User: The target is a Mycobacterium protein of the nuclear transport factor 2 family: MIRPSFGDALRELLFCTHRTVDDVMDAFFDQAYQHRDNGKSYTRDEFAVLAATARSDIAHGDVYTLEEFRFWNRYAARLVVEVTKTGGSAHHVEVHVIGQYSIDGRFLRLSQARMSVPSVEFVVGDKLRAQPVA

The starting design is an 83-residue minibinder: MSEEARRRVRNFKDIIRALRKLMRNNPELAEALSEAIEILEEALERGEIDESSEEAKRRLAELLERVNDPRAREILEDVKRRV

Predicted structure:
Amino acid sequence: MIRPSFGDALRELLFCTHRTVDDVMDAFFDQAYQHRDNGKSYTRDEFAVLAATARSDIAHGDVYTLEEFRFWNRYAARLVVEVTKTGGSAHHVEVHVIGQYSIDGRFLRLSQARMSVPSVEFVVGDKLRAQPVA
Amino acid sequence: MSEEARRRVRNFKDIIRALRKLMRNNPELAEALSEAIEILEEALERGEIDESSEEAKRRLAELLERVNDPRAREILEDVKRRV
């Protein structure tokens, strides 16, 4: 993948049932990928384990990219991940991410902050988008 | 086999594969991770994934009583919680 969206990467990583975690990792993330989440650092292999375990807890969901910016090899985005876990609880997580691509166009390094948010309204680009409340 | 059972089997395989990669690249974690992999592989081989998952959780809890490395503990706690 050349300069992919992190929203697309997360959607595939968490919700795509026909691709293995390894296949998604290889498509979107450099072999030297480093991940940071709310102040904790993870190697590529640690991040892959976390993705695999997260999948096992998820019934379904989707990812919405609210803002996204690229400059040279730098990347930034604001996303909302909508997750319904096995057992029926649903929630929304807002993710802010910054980082960079590797030379071959995959993610080399991302630092994210995430928080649970109410699901009622959020903005996609310049437009207000309402979601159904379960 | 139900759609739900097929999904759980696939998820177990993904977890095992990811743990093997982590173990190979981090020898200091290998002892704890190899034991966790064995627990999950035996759960897959037995079939009856719901019952095997409960047994796997129990065996992972016992393993965690012996694991001191903080990174290994964080990873295996997450695996135990989600299998």

Where do they meet?

Model: Every structure and outcome here is computed, with nothing measured. The binder's helices 1 and 4 lie against the target helix running through R44 to S56. Binder I15, A18 and L19 cover a patch formed by target A48, V49, A52 and T53. Around it, binder D14, K21, R71, E74 and R82 form salt bridges with target R55, D22, E46, K40 and D57, respectively.

User: Each round makes a substitution in the best design so far. Is I75V likely to harm predicted binding?

Model: Yes, likely harmful. I75, on helix 4, grazes target E46 and V49, while the shorter valine reaches only V49. Even this light contact seems to matter.

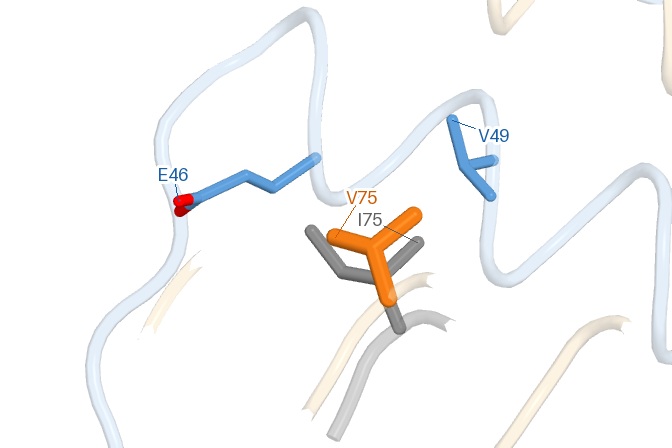
I75V with target E46 and V49, showing the old side chain in gray, the new in orange and target residues in blue. The close-ups each come from a single predicted structure, whose polar contacts are dashed; a bond that most other predictions lack is treated as absent in the text.

User: Is predicted binding better after R71Y, or not?

Model: No, it's predicted to be far worse. R71, on helix 4, pairs with target E46, and with tyrosine the binder cannot be placed reliably. The missing positive charge is a plausible cause.

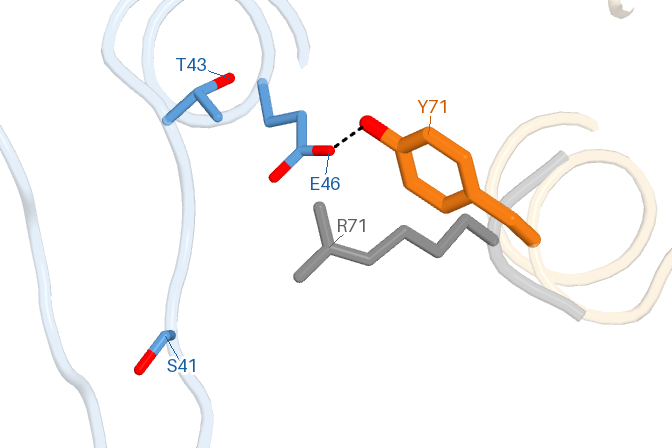
R71Y with target S41, T43 and E46.

User: Would E74Q be expected to raise or lower binding?

Model: Lower it sharply, most likely. E74, on helix 4, forms a salt bridge with target K40 and a hydrogen bond with Y42. Neutral glutamine instead bonds to the target's S41 backbone and rests against Y42, while binder D78 loses target T53. New backbone bonds from binder R7 and N11 apparently cannot compensate.

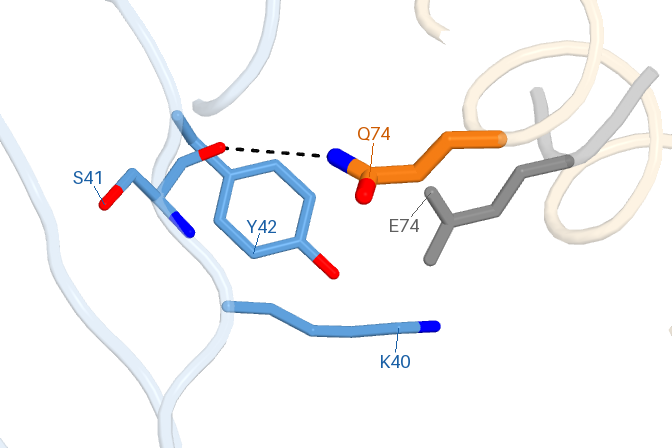
E74Q with target K40, S41 and Y42.

User: Is R7Y likely to be harmful?

Model: Yes, likely very harmful. R7, on helix 1, only brushes target I58 and T86. Tyrosine lies against target T17 and hydrogen-bonds to the R55 backbone, so the contacts don't explain the loss.

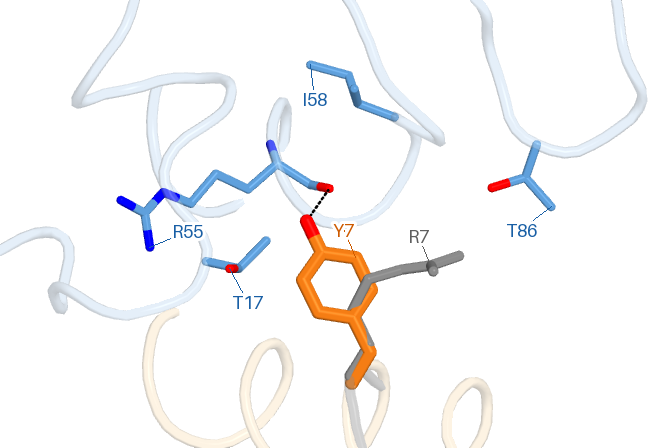
R7Y with target T17, R55, I58 and T86.

User: Is A18N predicted to make binding better, or not?

Model: No, much worse in the prediction. A18, on helix 1, nestles against target A48 and V49, and the variant yields no dependable complex. A polar amide probably suits this nonpolar patch poorly.

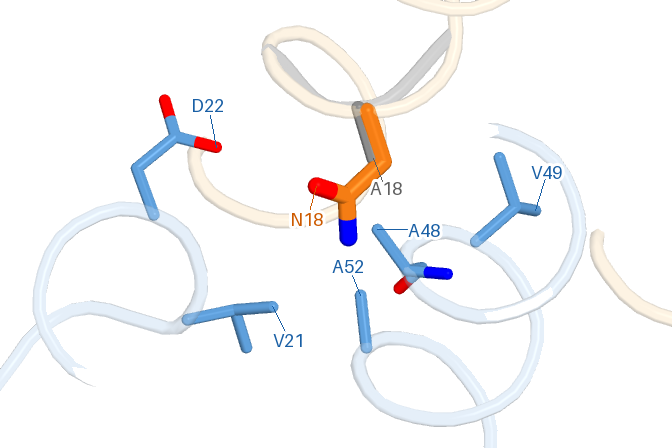
A18N laid onto the earlier design's pose, with target V21, D22, A48, V49 and A52.

User: Would A18V be expected to raise or lower binding?

Model: Neither; it would likely leave predicted binding about the same. Valine keeps alanine's contacts and adds target V21 and A52. There seems to be room for a small hydrophobic branch but no clear benefit, so A18 stays.

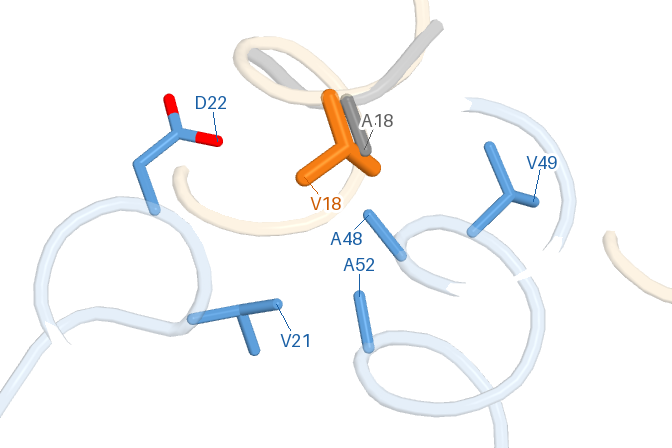
A18V with target V21, D22, A48, V49 and A52.

User: Is R82Y likely to hurt predicted binding?

Model: Yes, likely by a lot. At this helix 4 position, tyrosine preserves arginine's packing against target T53 and A54 and the backbone hydrogen bond with S56, but loses the salt bridge to D57. Binder D78 also loses its hydrogen bond to target T53. Either loss, or the ring's bulk, could be responsible.

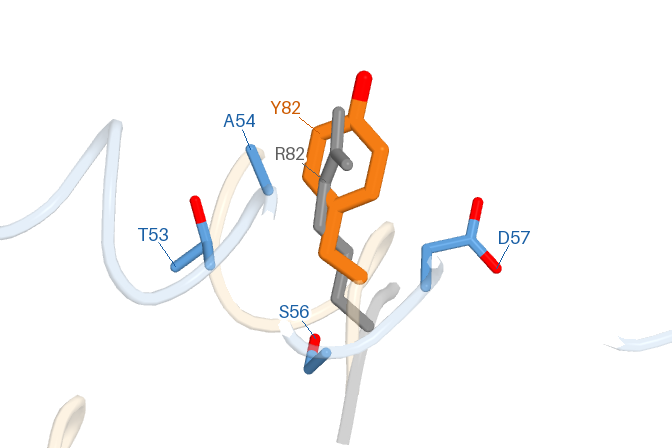
R82Y with target T53, A54, S56 and D57.

User: Is modelled binding better after D78H, or not?

Model: Yes, it's predicted to be better. D78, on helix 4, touches and hydrogen-bonds to target T53. Histidine instead leans on target L50, and binder I75 settles against target E46. A largely neutral ring may suit the leucine's surroundings better than a carboxylate does. D78H is carried forward.

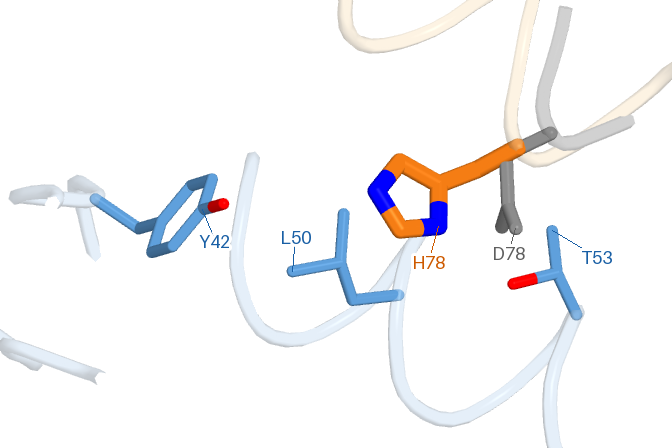
D78H with target Y42, L50 and T53.

User: Relative to the best design so far, would R7K be expected to raise or lower binding?

Model: Neither; expected binding is about unchanged. In this design R7 hydrogen-bonds to target T86, whereas lysine bonds to the backbone of target I58. One flexible, positive side chain seems to stand in for the other, and R7 stays.

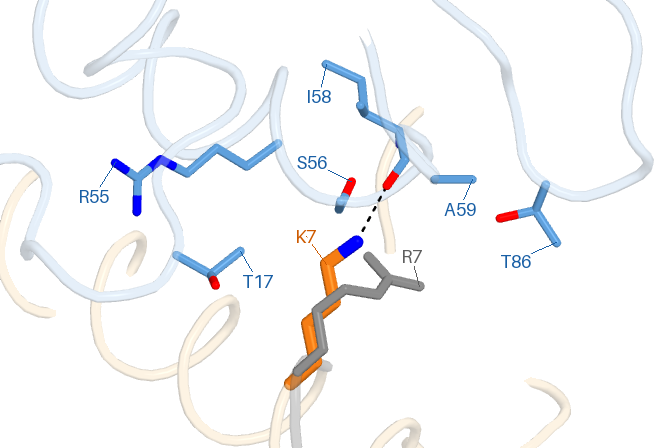
R7K with target T17, R55, S56, I58, A59 and T86.

User: Is L22F likely to be harmful?

Model: Yes, likely severely so. L22, on helix 1, fits against target D45, E46 and V49. Phenylalanine loses V49, although binder R10 and N11 gain hydrogen bonds to the target's backbone. The flat ring may simply fit less well than branched leucine.

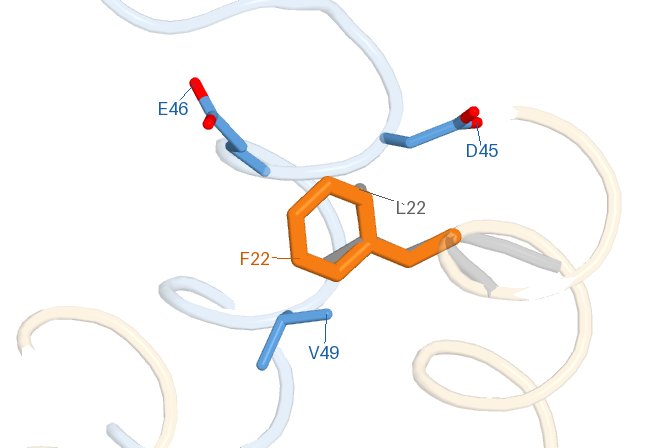
L22F with target D45, E46 and V49.

User: Does predicted binding improve with R71E, or not?

Model: No, it's computed to be worse. The salt bridge to target E46 gives way to two neighboring negative charges, which presumably repel. Together with R71Y, this suggests that position 71 needs its positive charge.

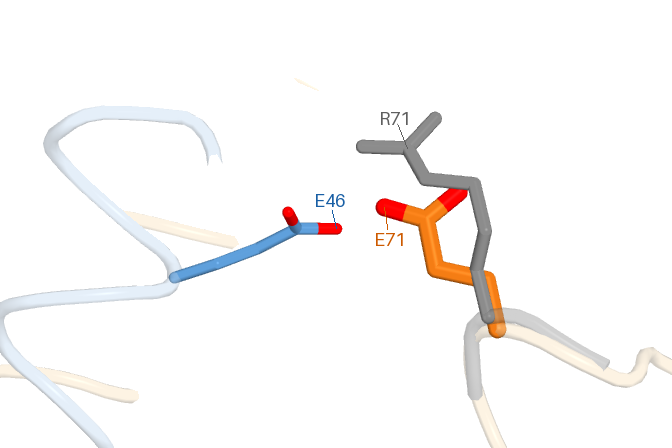
R71E with target E46.

User: Would L22E be expected to raise or lower binding?

Model: Lower it greatly, most likely. No trustworthy arrangement of the complex emerges. Leucine's contacts suggest why: glutamate would bring negative charge beside target D45 and E46 and remove a hydrophobic partner for V49.

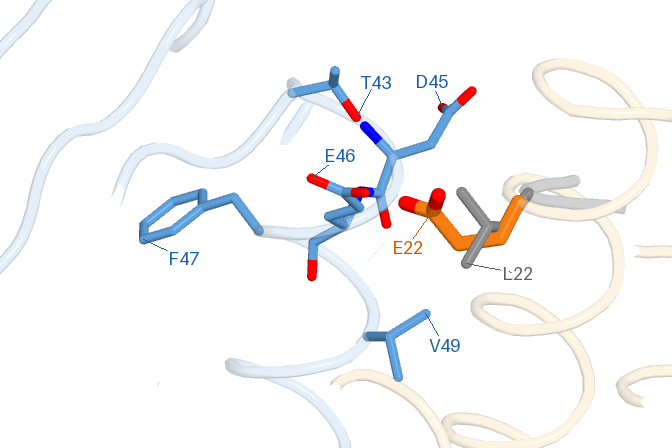
L22E laid onto the earlier design's pose, with target T43, D45, E46, F47 and V49.

User: Is D14Y likely to damage modelled binding?

Model: Yes, the predicted damage is large. D14, on helix 1, touches target V21 and pairs with R55. Tyrosine rests against target T20 and R55 but cannot form that salt bridge. A new one between binder R17 and target D22 seems not to make up for it.

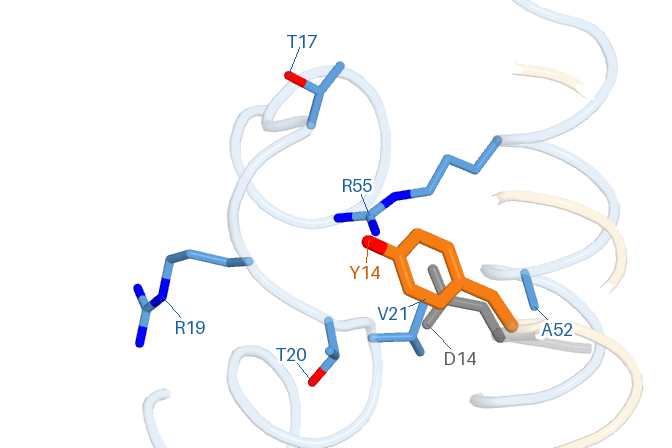
D14Y with target T17, R19, T20, V21, A52 and R55.

User: Is predicted binding better after V79Y, or not?

Model: No, it's expected to be far worse. V79, on helix 4, sits against target T53, and with tyrosine the binder's placement becomes uncertain. The ring is perhaps too large for the space.

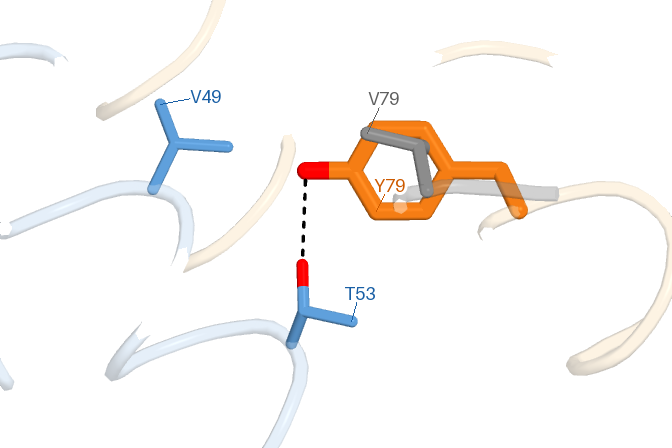
V79Y with target V49 and T53.

User: Would R82A be expected to raise or lower binding?

Model: Raise it, most likely. R82 contacts target T53, S56 and D57, while alanine keeps only T53, giving up the salt bridge. Binder H78 now reaches target T53 as binder V79 loses it. A small side chain may let helix 4 settle differently, though the contacts alone don't explain the gain. R82A is carried forward alongside D78H.

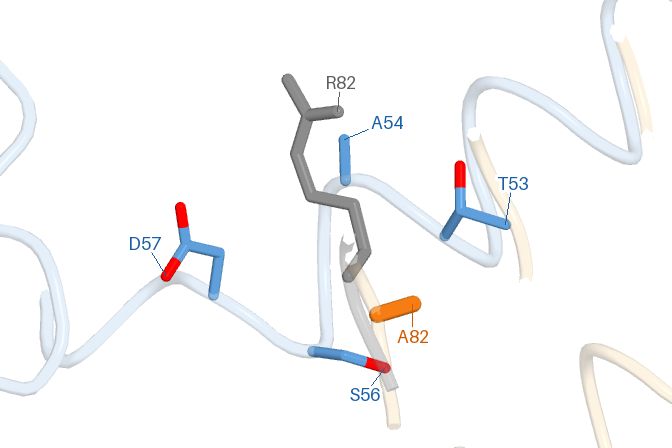
R82A with target T53, A54, S56 and D57.

User: Is A82M likely to be harmful?

Model: Yes, likely very harmful. Methionine keeps target T53 and adds S56, but binder E74 no longer packs against target K40. Bulk here may disturb the seating of helix 4, a cost that arginine's salt bridge could partly offset and that tyrosine and methionine could not. A82 stays.

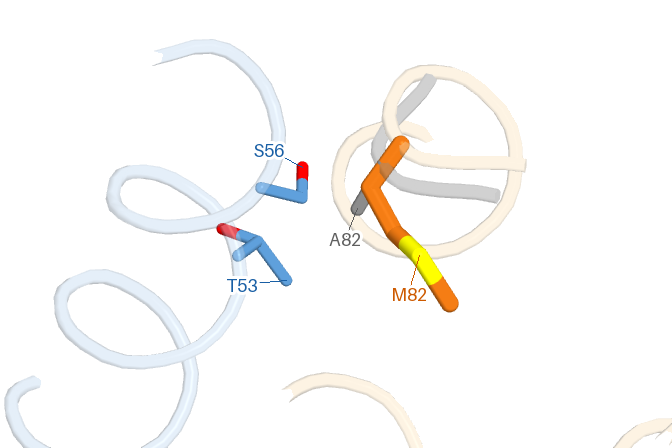
A82M with target T53 and S56.

User: Which design is best overall?

Model: The one carrying D78H and R82A, which has a confidently modelled interface and is predicted to bind far better than the start: MSEEARRRVRNFKDIIRALRKLMRNNPELAEALSEAIEILEEALERGEIDESSEEAKRRLAELLERVNDPRAREILEHVKRAV

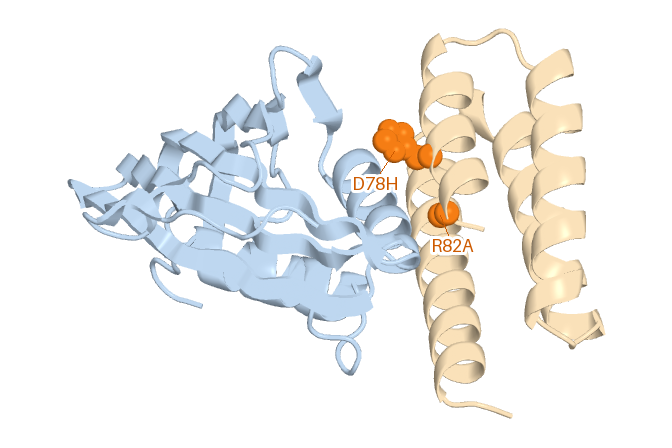
The whole final complex, with the target pale blue, the binder pale orange and the side chains changed by D78H and R82A as orange spheres.

User: What does this target want from a binder?

Model: The predictions favor a compact nonpolar center bordered by complementary charges. On helix 1, binder I15, A18, L19 and L22 cover target V49, A52 and T53, with alanine or valine acceptable at 18 and leucine preferred at 22. On helix 4, they favor isoleucine at 75, histidine at 78 against target L50 and T53, and a small alanine at 82.

Around that center, they favor negative side chains at binder 14 and 74, facing target R55 and K40, and a positive one at binder 71, facing target E46. Binder position 7 accepts arginine or lysine.

They disfavor breaking those three charge pairs, placing acids near target D45 and E46, and giving the binder asparagine at 18, methionine at 82 or large aromatic rings at 7, 22, 79 or 82. Extra contacts alone are no guarantee of better predicted binding.